# How a Minibinder Meets a DUF6817 Domain

## The starting design and how it sits

The target was a DUF6817 domain-containing protein from the FCB group of bacteria. The binder was a 70-residue minibinder.

Target sequence: MIEQNHLDLLLDLNTDENPHSGGDLLDHLRGTHDFLQDWGNDQAVCLGGLFHSIYGTQSYKTQSASLEDRQRIREVIGERAERLAFLFSVSIRSGFFEGIEKEKATVWDRIHEENIPVTQADLRDLIEMEVANYLEFMPRTHFTIEELDEFEAKVERGKPLLSPLAYESIKLGIRSKRITIAS

Starting binder sequence: RNESLEGLSDEELLAKLLRILVKILAMELEFQEELKKDGGELSAFFRDNFFGSDDPDDAFFAWLRFRRAR

Everything here is computed: a structure prediction model's view of the interface, not a laboratory assay, supplied both the structures and the verdicts.

In the starting model, binder helix 1 lay along a largely greasy strip of the target. Its Leu17, Ile20, Ile24 and Met27 packed against target residues including Phe35, Pro139, Leu165 and Leu172. Binder helix 3 brought Asp57 to target His28, His52, Arg93 and Asn133, while its Phe60 and Phe61 packed nearby on target Leu25. The binder's first loop rested near target Gly40 and Arg124.

Each mutant below was built on the running best, which at first was this starting design.

## The first loop and the start of helix 3

The first mutant carried two changes, L5F and D57N. Binder Leu5, in the loop, packed on target Trp39, Gly40 and Leu165. Binder Asp57 hydrogen-bonded to target His28, His52 and Asn133 and formed a salt bridge with Arg93. The pair was predicted to be neutral, and the running best stayed as it was. Phe5 moved to target Pro164, while Asn57 kept hydrogen bonds to Arg93 and Asn133. Those remaining polar contacts may have offset the lost charge.

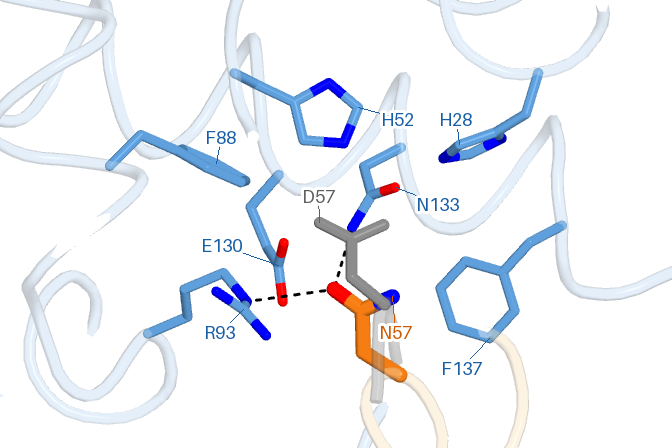
Close-up of D57N, with the old side chain gray, the new one orange and target residues blue, including Arg93, Asn133 and Phe137. Each close-up shows one of several predicted models, with close polar atoms joined by dashes; the text goes by what most predictions agree on, which may be fewer bonds.

## Along helix 1

The next mutant combined I24M with D54N. Binder Ile24, on helix 1, packed on target Leu135, Pro139 and Gly173; binder Asp54, in a loop, only skimmed Ser94, Tyr134 and Lys154. The mutant was predicted to be deleterious and was set aside. The model no longer placed the binder with confidence, so no new contacts could be read, and the old ones do not show which change mattered.

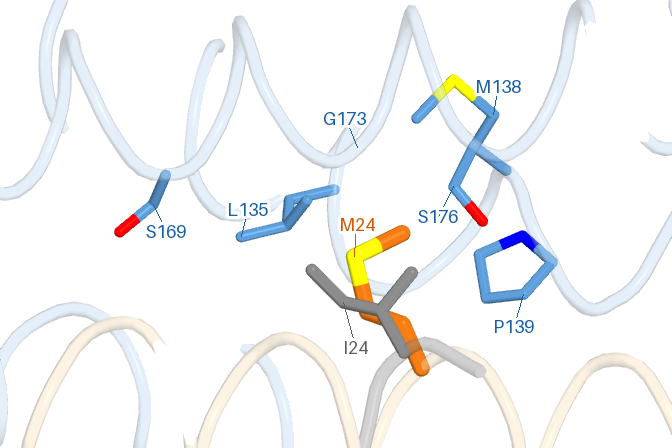
Close-up of I24M beside target Leu135, Pro139 and Gly173.

F31P and D58K came together next. Binder Phe31, on helix 1, packed on target Arg140, Thr141 and His142. Binder Asp58, on helix 3, hydrogen-bonded to Thr57 and Ser59. The modelled interaction became far weaker, the placement was uncertain, and the running best was kept. Proline fits poorly inside a helix and lysine reverses the charge at 58; either could have contributed, and the pair cannot separate them.

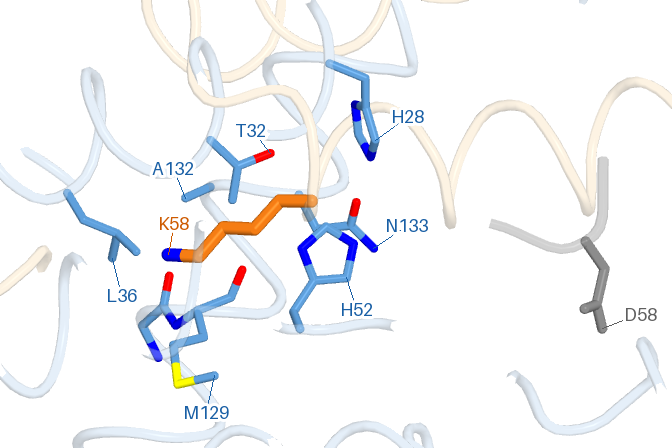
Close-up of D58K, laid onto the earlier design's pose, near target His28, His52 and Asn133.

A single change followed: E28D. Binder Glu28 formed a salt bridge with target Lys177 and packed on Thr180. Despite keeping the negative charge, the mutant was predicted to be strongly deleterious, and it was not carried forward. Its pose was too uncertain to yield contacts. Aspartate is shorter than glutamate, so lost reach is the likely explanation.

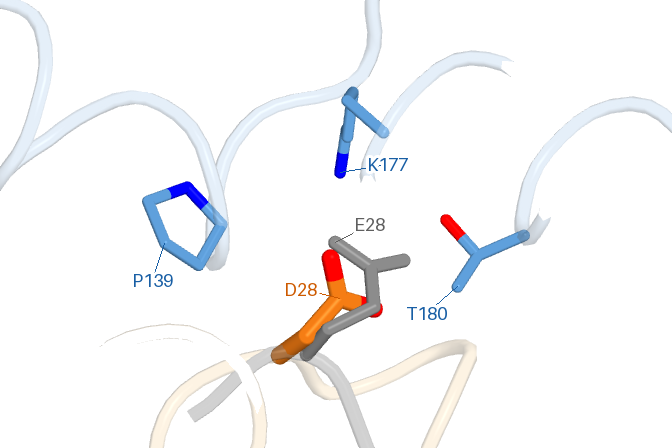
Close-up of E28D beside target Pro139, Lys177 and Thr180.

## Chain ends, loops and the flank of helix 1

L5M was paired with R65L. Binder Leu5 packed on target Trp39, Gly40 and Leu165, and binder Arg65, on helix 3, packed on Tyr60. The modelled interaction weakened greatly, and the running best stood. With no reliable pose, and with methionine nearly as greasy as leucine, the contacts do not explain so large a drop.

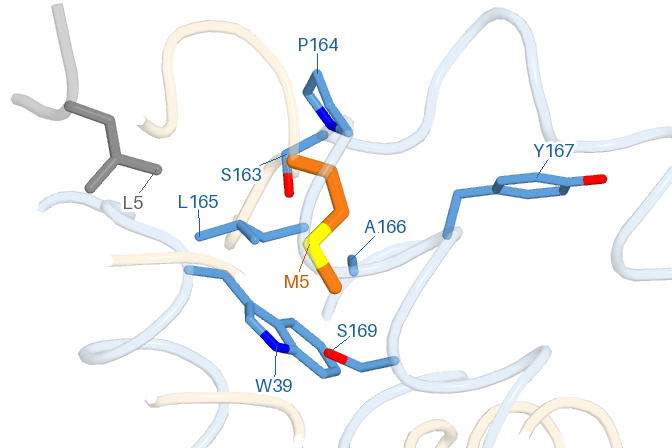
Close-up of L5M, laid onto the earlier design's pose, near target Trp39, Pro164 and Leu165.

R19K and I20S altered neighbors on helix 1. Binder Arg19 formed a salt bridge with target Asp38, and binder Ile20 packed on Phe35 and Ser169. This mutant was predicted to be deleterious, so the running best was unchanged. Lys19 preserved the salt bridge, whereas Ser20 made only marginal contact. Lost greasy packing at 20 is the likelier cause, though neither change was tested alone.

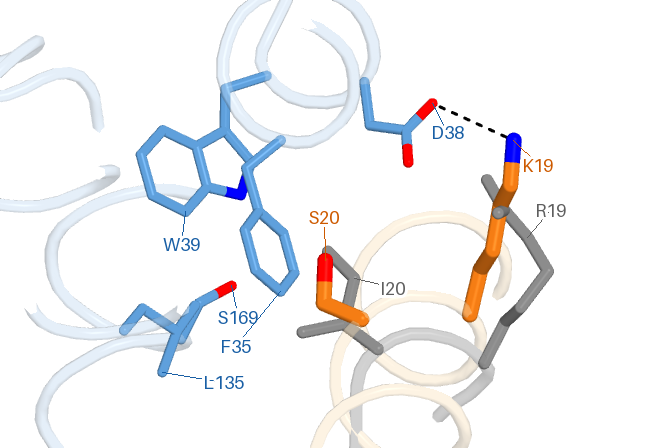
Close-up of R19K and I20S beside target Phe35, Asp38, Trp39 and Ser169.

The next mutant joined N2S, in the first loop, with R68L, near the end of helix 3. The side chain of binder Asn2 hydrogen-bonded to the backbone of target Gly40, and Asn2 also packed on Asn41; binder Arg68 packed on Asn18. Binding was predicted to be weaker, and the mutant was dropped. No dependable pose emerged. Serine is shorter and leucine cannot hydrogen-bond through its side chain, but the share of each remains open.

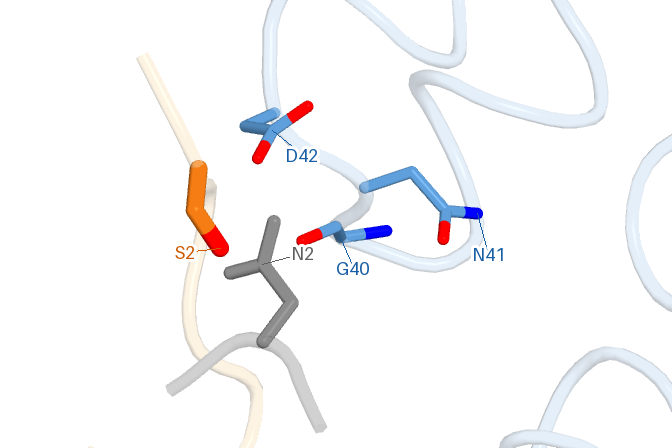
Close-up of N2S, laid onto the earlier design's pose, near target Gly40, Asn41 and Asp42.

D54E and R67W were then tried together. Binder Asp54 had only fringe contact with target Ser94, Tyr134 and Lys154, while binder Arg67, on helix 3, formed a salt bridge with Asp24. The pair was predicted to be deleterious and was not kept. Though the new pose was unclear, tryptophan carries no charge to pair with Asp24, which plausibly contributed.

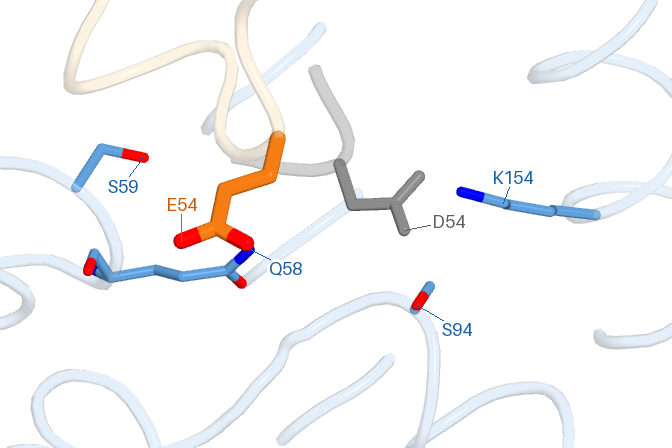
Close-up of D54E, laid onto the earlier design's pose, near target Ser59, Ser94 and Lys154.

## Helix 1 at Pro139, and position 57

M27Y was a lone change. Binder Met27, on helix 1, packed on target Phe35 and Pro139. The outcome was predicted to be neutral, leaving the running best in place. Tyr27 packed on Pro139 and Arg140 and hydrogen-bonded to Glu136 and Arg140, but lost Phe35. New polar contacts may simply have balanced the lost packing.

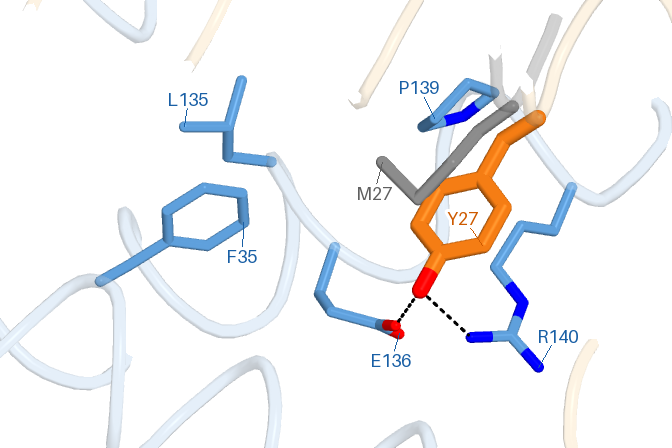
Close-up of M27Y beside target Phe35, Glu136, Pro139 and Arg140.

D57E lengthened an acidic side chain at the start of helix 3. Binder Asp57 hydrogen-bonded to target His28, His52 and Asn133 and paired with Arg93. The change was predicted to be beneficial, and this mutant became the running best. Glu57 kept the Arg93 salt bridge and the Asn133 hydrogen bond and added packing on Ser59 and Phe137, despite lying near the like-charged Glu130. The longer side chain probably allowed that extra packing while keeping its charge.

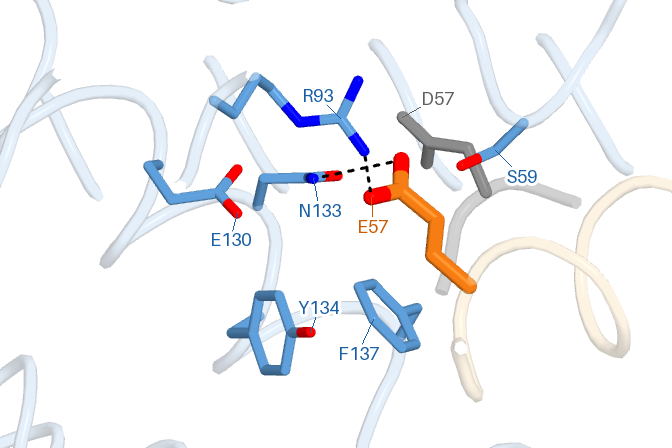
Close-up of D57E, with the old binder laid onto the new pose, beside target Ser59, Arg93, Asn133 and Phe137.

K16Y and M27K were introduced together on helix 1. Binder Lys16 packed on target Leu165, and binder Met27 packed on Pro139. The modelled interaction got stronger, and both changes were carried forward. Tyr16 packed on Asp38, Trp39 and Leu165 and hydrogen-bonded to Asp38 and Trp39. Lys27 packed on Pro139 and Arg140, though its charge matches that of Arg140. Tyrosine's mix of aromatic surface and polarity suits its new neighbors, but the gain belongs to the pair.

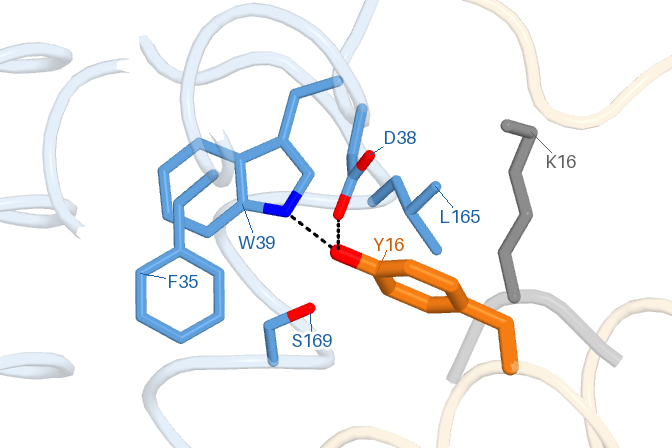
Close-up of K16Y beside target Asp38, Trp39 and Leu165.

E28Q returned to helix 1. Binder Glu28 packed on target Pro139, Lys177 and Thr180 and formed a salt bridge with Lys177. This mutant was predicted to be neutral, so Glu28 remained in the running best. Gln28 gave up the salt bridge but hydrogen-bonded to Ser176 and Thr180. Similar in length to glutamate, it apparently reached enough polar partners to compensate.

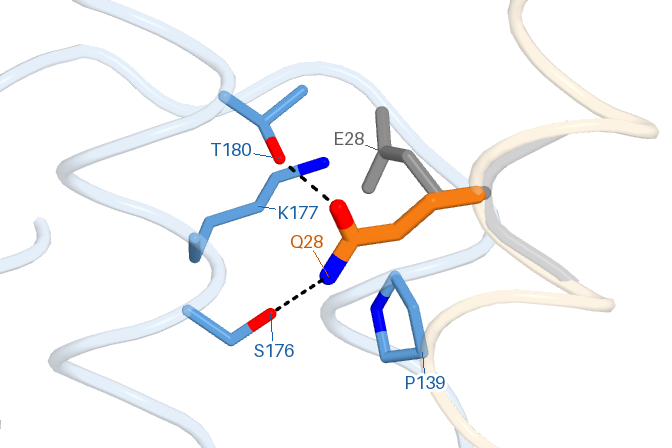
Close-up of E28Q beside target Pro139, Ser176, Lys177 and Thr180.

## The faces of helix 3, with helix 1 opposite

F60V and R67H both fell on helix 3. Binder Phe60 packed on target His28, Phe137, Arg140 and Thr141; binder Arg67 held a salt bridge with Asp24. The mutant was predicted to be strongly deleterious and was rejected. The binder's placement became unreliable. Valine offers much less surface than phenylalanine, a likely part of the loss, but R67H may have contributed too.

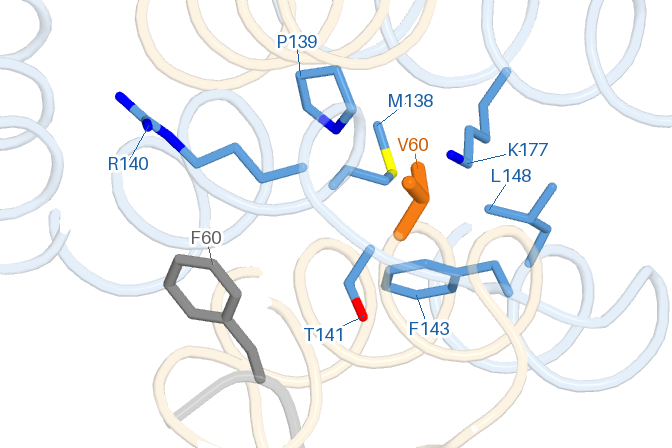
Close-up of F60V, laid onto the earlier design's pose, near target Pro139, Arg140 and Thr141.

I24L swapped one greasy side chain on helix 1 for another of equal size. Binder Ile24 packed on target Leu135 and Pro139. The change was predicted to be neutral, and the running best kept its isoleucine. Leu24 touched the same two residues, which fits the small chemical difference.

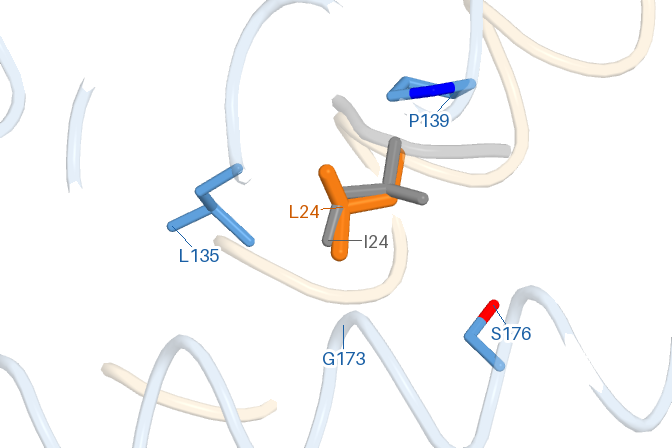
Close-up of I24L beside target Leu135, Pro139 and Gly173.

E57I replaced the acid at 57 with a greasy side chain. Binder Glu57 now hydrogen-bonded to target His28, His52 and Asn133, paired with Arg93 and packed on Phe137. The modelled interaction became far weaker, and Glu57 was retained. No trustworthy pose was available, but isoleucine can neither pair with Arg93 nor hydrogen-bond through its side chain, the probable cause.

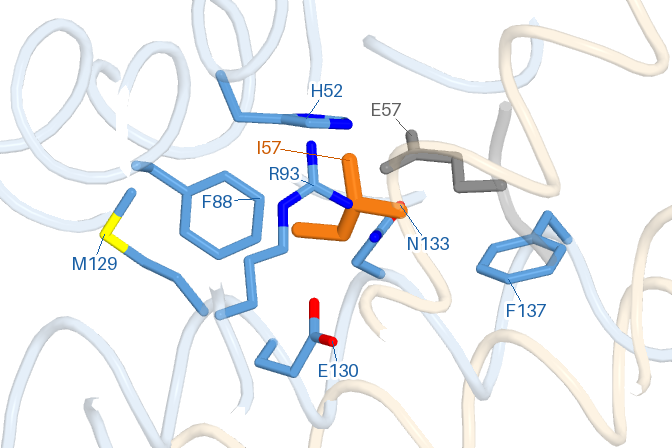
Close-up of E57I, laid onto the earlier design's pose, near target His52, Arg93, Asn133 and Phe137.

## The chain start, the Ser59 edge and the Arg140 patch

R1D and L25F were tested as a pair. Binder Arg1, in the first loop, formed a salt bridge with target Glu128, hydrogen-bonded to the backbone of Leu161 and packed on Asn41 and Arg124. Binder Leu25, on helix 1, just grazed Ser176. The mutant was predicted to be deleterious and was discarded. Asp1 held no steady contact, while Phe25 packed on Thr180. Reversing the charge at position 1 removed the pairing with Glu128, a plausible cause that the pair cannot prove.

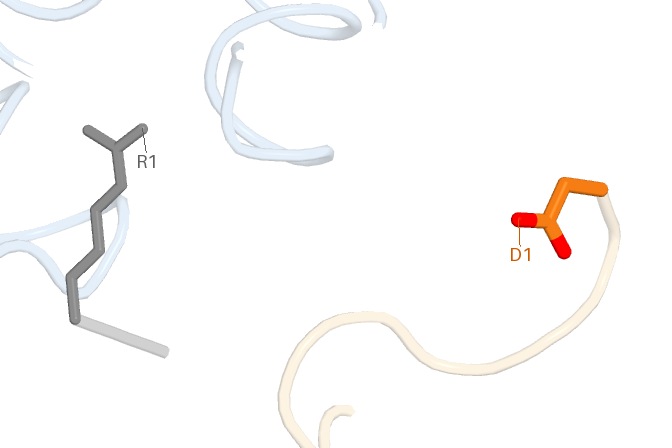
Close-up of R1D, with the old binder laid onto the new pose and no target residue close enough to be drawn.

D58L and F61Q changed two helix 3 positions. Binder Asp58 hydrogen-bonded to target Thr57 and the backbone of Ser59; binder Phe61 packed on Leu25, His28, Ser53 and Thr57. The result was predicted to be strongly deleterious, and neither change was kept. Leu58 found no lasting partner, and Gln61 hardly met Leu25. Each swap put the opposite polarity into its site, which may explain the loss, though not how it divides.

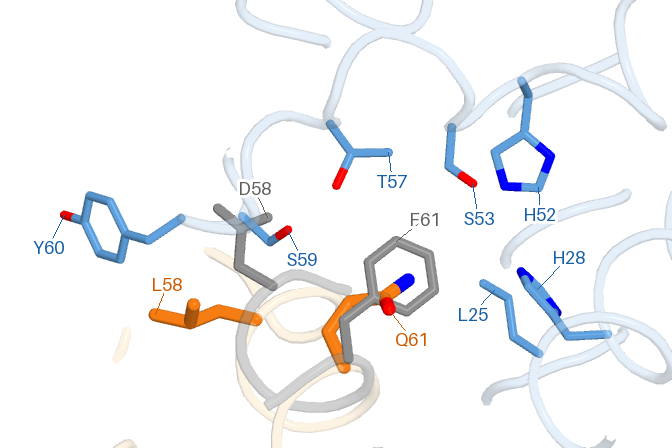
Close-up of D58L and F61Q beside target Leu25, His28, Ser53, Thr57 and Ser59.

F31W and W63Y exchanged aromatics for aromatics. Binder Phe31, on helix 1, packed on target Arg140, Thr141 and His142, and binder Trp63, on helix 3, lay at the margin of Arg140. The pair was predicted to be beneficial and became the running best. Trp31 packed on the same three residues, and Tyr63 stayed marginal, near Arg140 and Thr141. The contacts therefore do not account for the gain, nor assign it to either change.

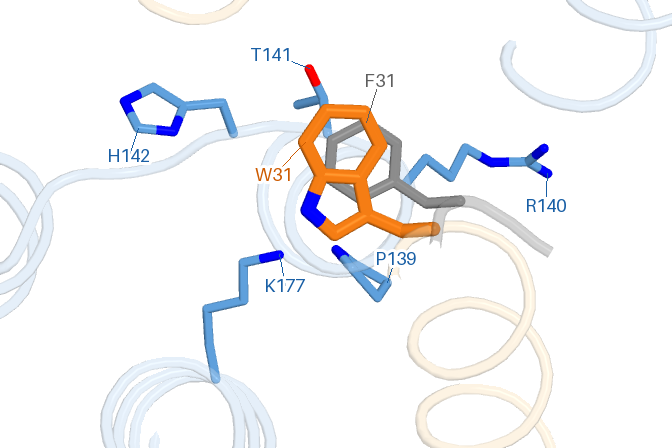
Close-up of F31W beside target Pro139, Arg140, Thr141 and His142.

## The overall best design

That last mutant was the overall best, combining K16Y, M27K, F31W, D57E and W63Y. Its modelled interaction was far stronger than the starting design's, and its predicted interface was confident.

Final binder sequence: RNESLEGLSDEELLAYLLRILVKILAKELEWQEELKKDGGELSAFFRDNFFGSDDPEDAFFAYLRFRRAR

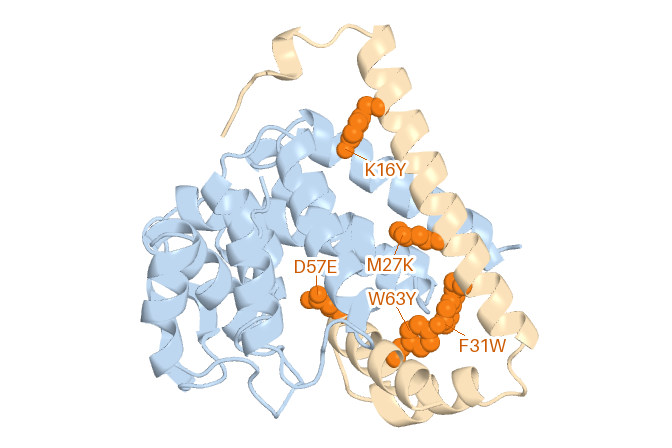
The whole final complex, with the target pale blue, the binder pale orange and the side chains that differ from the start shown as orange spheres.

## What this target wants from a binder

The predictions most clearly favor an acid at binder position 57, facing target Arg93, His28, His52 and Asn133. Glutamate improved on aspartate, asparagine was neutral alongside L5F, and isoleucine was strongly unfavorable. At position 28, near Lys177 and Thr180, they favor the length of glutamate or glutamine over shorter aspartate.

Along helix 1, the predictions favor greasy side chains at 20 and 24. Isoleucine and leucine were equivalent at 24, while the serine and methionine results came from pairs. Tyrosine at 16, near Asp38 and Trp39, and lysine at 27 arrived in one favorable pair. A large aromatic at 31 suits the Arg140 to His142 patch, with tryptophan's benefit shared with W63Y.

On helix 3, they favor phenylalanine at 60 and 61, aspartate at 58 and arginine at 67, though every test there was paired. The same caution covers Arg1 and Asn2 in the first loop, and position 5 remains unresolved.

What the predictions advise against is removing charge or polarity where the target offers polar partners, shrinking or polarizing greasy contacts, and placing proline within helix 1.